Engineer: The target is an oxidoreductase FAD/NAD(P)-binding domain-containing protein from Gammaproteobacteria: MATVEVIFSPERALDYRAGQYLILRSPVTDTRFYFSIASAPLPGGQIVIQIGGVEAGAPAYGLVAELRLAHYAHCEGIGGDASLRESDRPLVMIAGGSGYTYARALLMEELRSGRNRSLTLIWGASRSSALYEYEWLHHLAQGVERLTVIPVVLEGEPPPGGHRGNLLEVTYGLGLDFPRSDLYVCGRPEMVRKCRAQMVARWQLDPGHFYSDVQ

The starting design is a 94-residue minibinder: MMTEEELMDLIADLFDKGYLDYDSKDDRRKAADMIIEHYELSEEAQEKYKSNFYEVVDDAENPEEVLIVLRPMIKLARKIHNGELDESNIIPLQ

How does it sit?

Analyst: Binder helices 3 and 4 lie against the target helix carrying Y61, A65, R68 and L69. The binder's C-terminal strand and tail form backbone hydrogen bonds with target H71, A73 and C75, and with target I7 and S9, while binder I91 and L93 meet largely hydrophobic surfaces. All structures and binding outcomes here are computed, not measured.

Engineer: What is your verdict on the binder mutation I68->V?

Analyst: Neutral; predicted binding is flat. In helix 4, valine touches target A56 and Y61 just as isoleucine does, so the extra carbon seems dispensable. The starting design remains the running best.

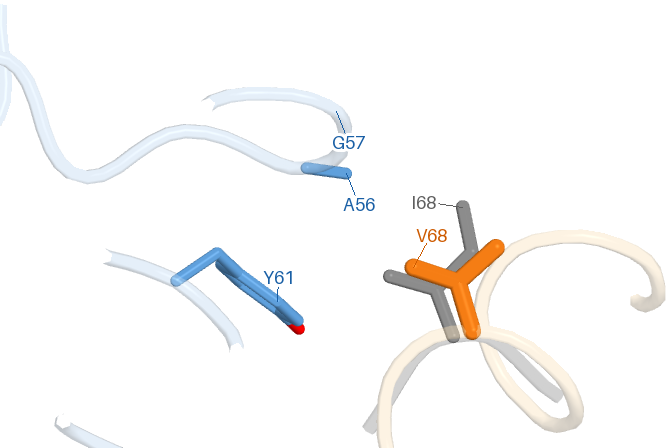
I68->V, with the old side chain gray, the new one orange, and target A56, G57 and Y61 blue. Throughout, dashed lines are the polar contacts of just the one model drawn; the text follows the consensus of the predictions, so the two can differ.

Engineer: Does the N52->R candidate outperform the running best?

Analyst: It does, by a large predicted margin. The helix 3 asparagine only rests against target L69. Arginine keeps that contact, hydrogen bonds to the same residue's backbone, and reaches target H71 with both packing and a hydrogen bond. Its length and hydrogen-bond donors probably suit the end of this target helix. Binder L76 and A77 also pick up contacts, and this becomes the running best.

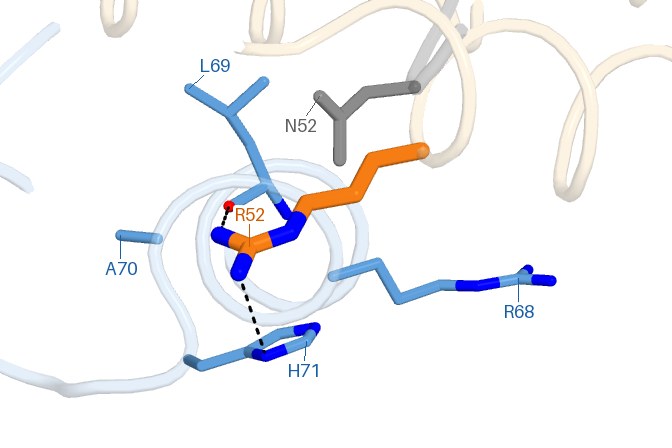
N52->R beside target R68, L69, A70 and H71.

Engineer: Does I91->L gain or lose affinity?

Analyst: Neither; predicted affinity is conserved. At this strand position, leucine keeps the backbone bond to target A73 and the contacts with target F8, L22 and C75, trading packing against A73 for P10. Binder D59 loses its salt bridge to target R68 without evident cost. The mutation is not kept.

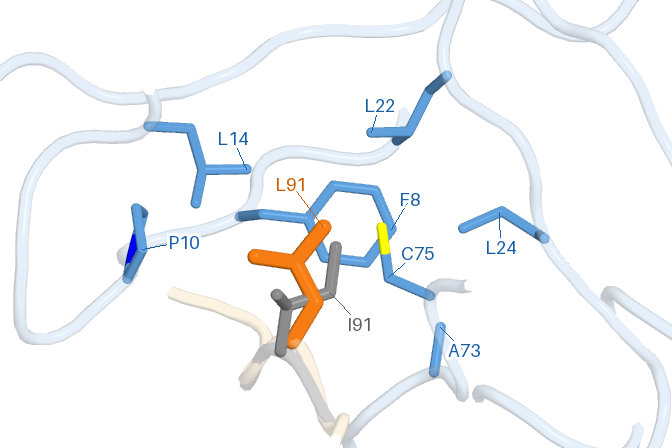
I91->L among target F8, P10, L22, A73 and C75.

Engineer: What would you anticipate from S51->G/I91->L/P92->K?

Analyst: An improvement in predicted binding. Binder position 51, in helix 3, has no consistent target contact before or after. Binder L91 now reaches target P10 and L14, while K92 keeps the backbone bond to target S9 but loses proline's packing there. Binder R52 adds a hydrogen bond to the backbone of target A70. I91->L was neutral alone and the others are not isolated, so no single mutation earns the credit. All three join R52 in the running best.

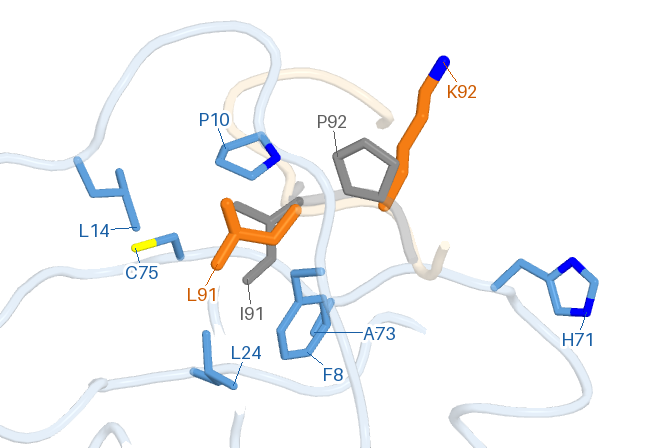
I91->L/P92->K near target F8, P10, L14, A73 and C75.

Engineer: Is L93->W a favourable change?

Analyst: No, it is predicted to be unfavourable. In the binder's tail, leucine nestles among target V6, F8, L67, H71 and Y72. Tryptophan keeps the backbone bond to target H71 and reaches R68, but loses F8 and Y72. The bulky ring probably fits this hollow less well, and leucine stays.

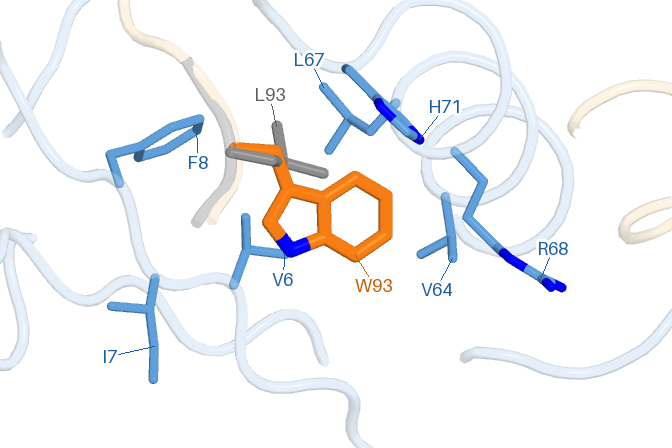
L93->W among target V6, F8, L67, R68 and H71.

Engineer: Suppose F53->Y is swapped in. Is that an upgrade?

Analyst: More of a wash, by prediction. Either ring on helix 3 leans against target L69, and the added hydroxyl finds no evident partner. Phenylalanine is retained.

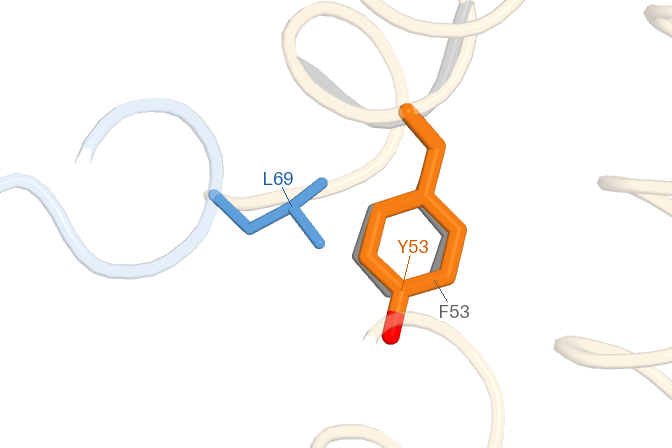
F53->Y beside target L69.

Engineer: What verdict does I68->V get on the present running best?

Analyst: Neutral again; modelled binding is level. Valine still touches target Y61 but this time loses A56, suggesting that this contact matters little. Isoleucine stays.

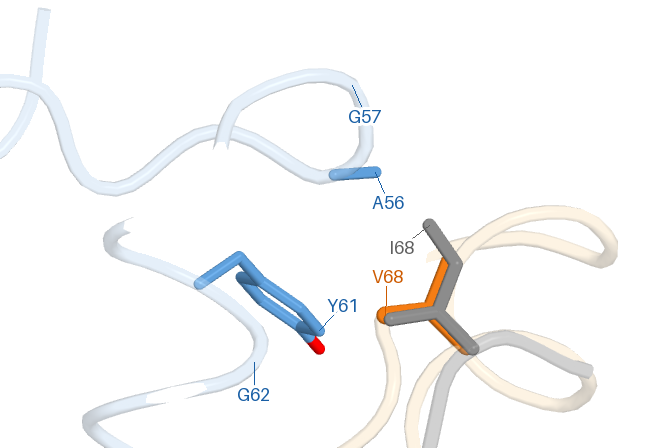
I68->V near target A56, G57, Y61 and G62.

Engineer: Is it fair to say Y39->F/R52->Y/V56->A outperforms the running best?

Analyst: No, it is predicted to underperform. Binder position 39, in helix 2, makes no lasting target contact either way. Binder Y52 still touches target H71 but lacks arginine's hydrogen bonds to target L69, A70 and H71. In helix 3, binder A56 keeps valine's contact with target L69 and loses R68. The missing hydrogen bonds are a plausible cause, though the mutations are not separated here. None is kept.

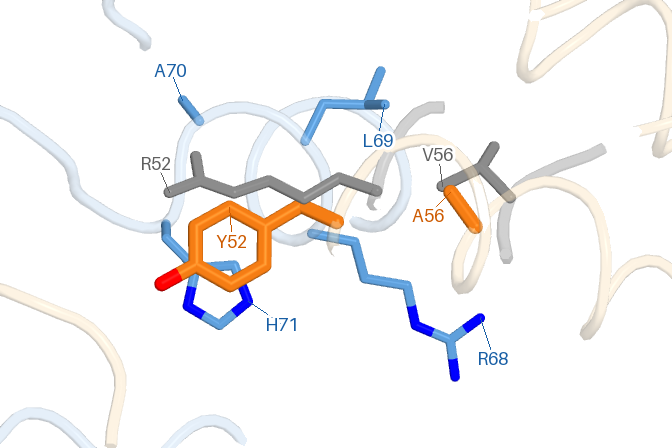
R52->Y/V56->A beside target R68, L69, A70 and H71.

Engineer: Does affinity rise or fall with E65->D?

Analyst: Neither; it is expected to hold. The helix 4 glutamate touches target A56 and Y61 and hydrogen bonds to the latter. The shorter aspartate merely touches target Y61, and binder R52 loses its hydrogen bond to target H71. Those bonds appear dispensable here, and the running best is unchanged.

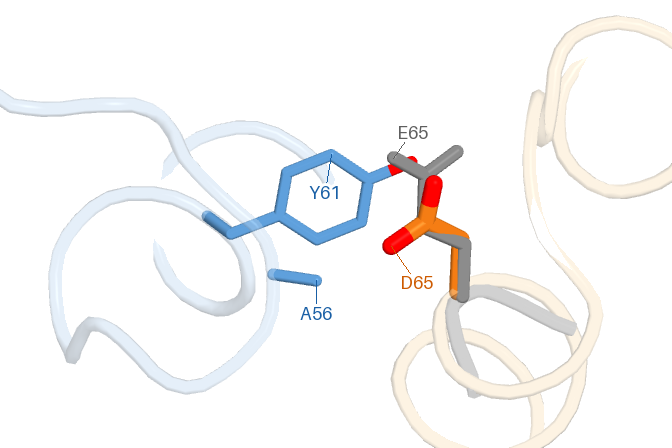
E65->D near target A56 and Y61.

Engineer: What outcome would you expect from R52->L/V56->D/D86->T?

Analyst: A steep predicted decline. The binder cannot be placed reliably, so its new contacts are unknown. Leucine cannot supply arginine's side-chain hydrogen bonds, and aspartate puts a charge where valine met target R68 and L69. Binder D86, in a loop, had backbone hydrogen bonds with target Y72 and H74. Any of the three mutations could contribute, and all are dropped.

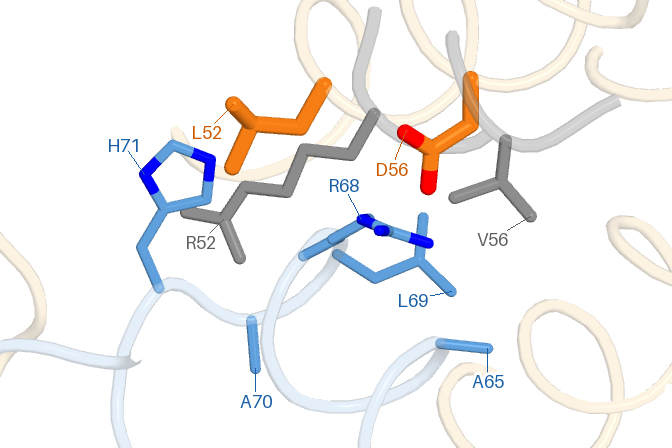
R52->L/V56->D with target A65, R68, L69, A70 and H71.

Engineer: Could you say whether V56->D/M73->F/L91->V is favourable?

Analyst: It is strongly unfavourable in the prediction, again with no dependable binding position. Binder M73, in helix 4, lay against target L69, where a rigid ring might crowd. Valine at binder position 91 may be too short for the patch around target F8, L14 and L22. V56->D is shared with the previous candidate, which makes it a suspect without proving it. The running best stands.

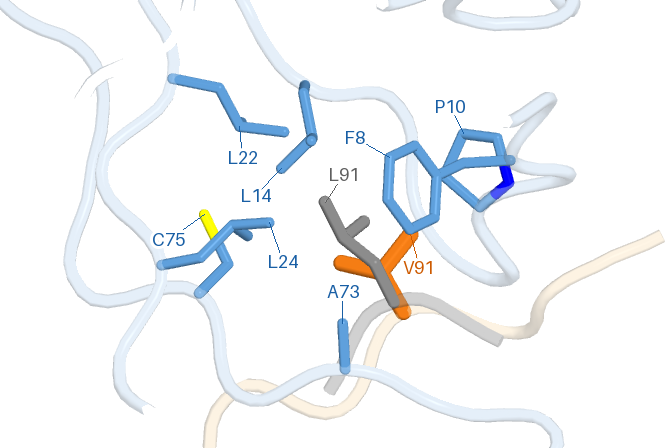
L91->V with target F8, P10, L14, L22 and C75.

Engineer: Would swapping in Q94->I be an upgrade?

Analyst: No, a predicted downgrade. The binder's terminal residue keeps its backbone bond to target I7, and isoleucine adds packing against target S9 and Q46. However, glutamine's hydrogen bond to target Q46 disappears, as do those from binder R52 to target A70 and binder E65 to target Y61. A polar side chain may suit this end better, and glutamine stays.

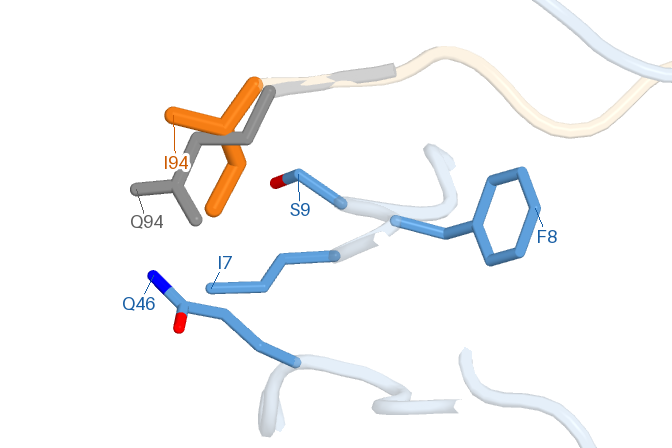
Q94->I beside target I7, F8, S9 and Q46.

Engineer: How do you judge V56->A alone?

Analyst: Neutral; computed binding hardly moves. Valine contacts target R68 and L69, whereas alanine only grazes R68. Elsewhere, binder Y49 and P72 gain packing, and the same R52 and E65 hydrogen bonds vanish as with Q94->I, so those losses alone are unlikely to explain that decline. Valine is retained.

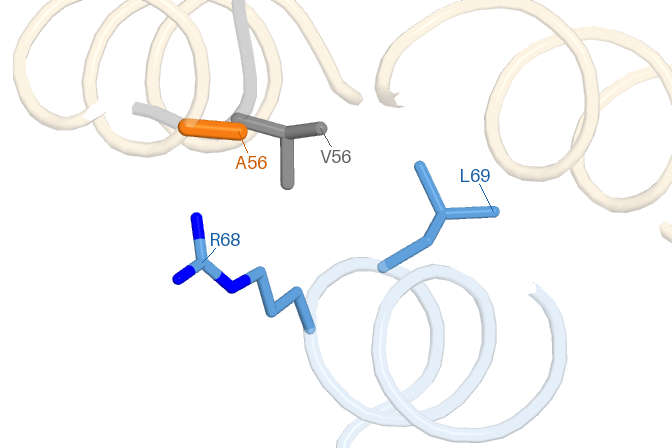
V56->A beside target R68 and L69.

Engineer: Does K17->S/R52->Y/V56->A beat the running best?

Analyst: No, it is predicted to fall far short, and no trustworthy arrangement of the complex emerges. Binder K17, in helix 1, had no regular target contact. Since V56->A alone is tolerated, suspicion falls on losing binder R52, although effects on the fold or between mutations remain possible. The candidate is set aside.

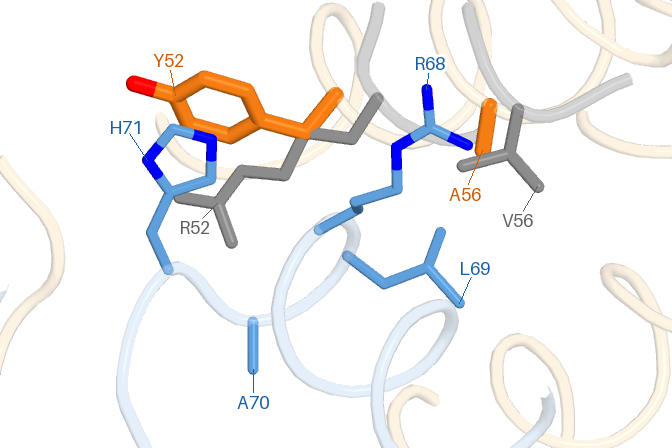
R52->Y/V56->A with target R68, L69, A70 and H71.

Engineer: Does the I90->L candidate gain or lose affinity?

Analyst: It loses a great deal of predicted affinity. Both side chains lie against target Y72 and H74, so the local contacts do not explain it. Farther away, binder K79 loses its salt bridge to target D30 and its hydrogen bond to the backbone of target P27, while binder K75 replaces L76 against target V28. Beta-branched isoleucine may hold the strand in a better position, and it stays.

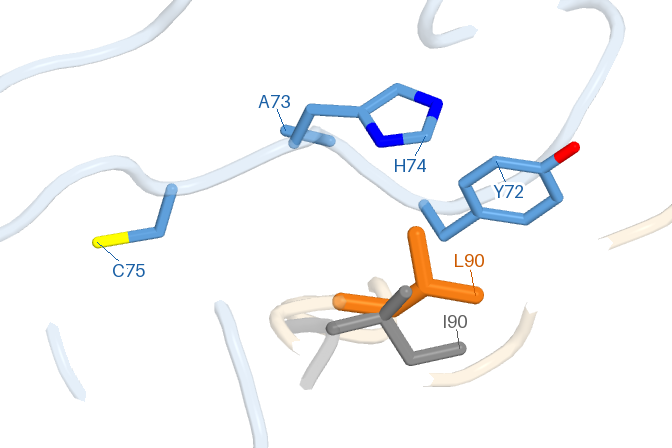
I90->L beside target Y72, A73, H74 and C75.

Engineer: What do you anticipate for R52->Y/V56->A/I68->V?

Analyst: A large decline in modelled binding. Binder Y52 touches target L69 and H71 without hydrogen bonding, binder A56 loses target R68, and binder V68 loses target A56. The latter two mutations are each neutral alone, which points toward R52->Y, though their effects could compound. None is carried forward.

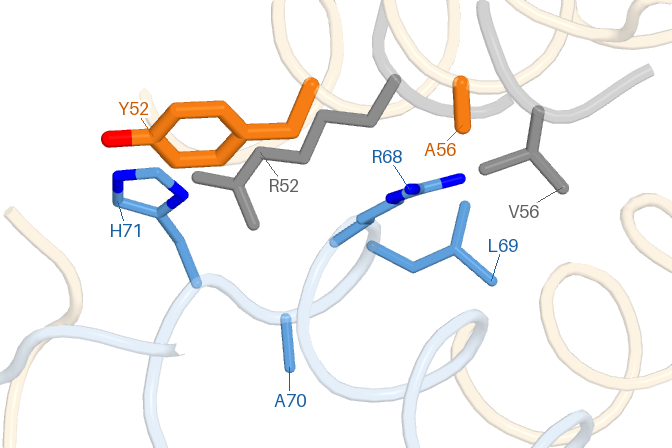
R52->Y/V56->A near target R68, L69, A70 and H71.

Engineer: Which design is best overall?

Analyst: The one carrying S51->G/N52->R/I91->L/P92->K, with a confidently modelled interface and far better predicted binding than the start: MMTEEELMDLIADLFDKGYLDYDSKDDRRKAADMIIEHYELSEEAQEKYKGRFYEVVDDAENPEEVLIVLRPMIKLARKIHNGELDESNILKLQ

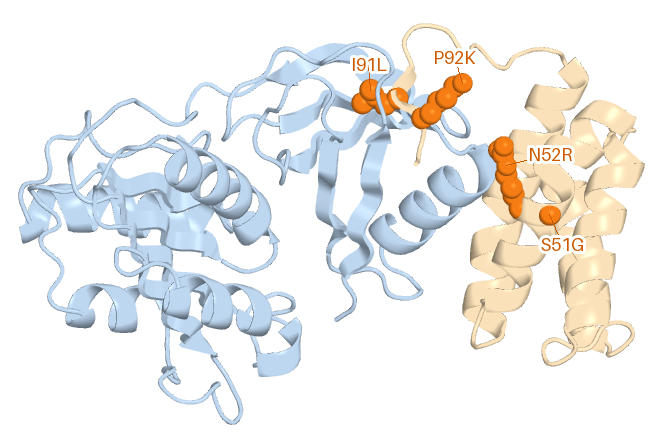
The whole final complex, with the target pale blue, the binder pale orange and side chains that differ from the start as orange spheres.

Engineer: What does this target want from a binder?

Analyst: The predictions favour arginine at binder position 52, donating hydrogen bonds around target L69, A70 and H71. They also favour a strand and tail paired with the target backbone, with isoleucine at binder position 90, leucine or isoleucine at 91, leucine at 93, and glutamine at 94 facing target Q46. The binder helices are more forgiving, accepting tyrosine at 53, alanine at 56, aspartate at 65 or valine at 68 individually.

They disfavour leucine at binder position 90, tryptophan at 93 and isoleucine at 94. Replacing binder R52 with tyrosine or leucine, or putting aspartate at 56, also looks best avoided, although that evidence comes only from combined mutations.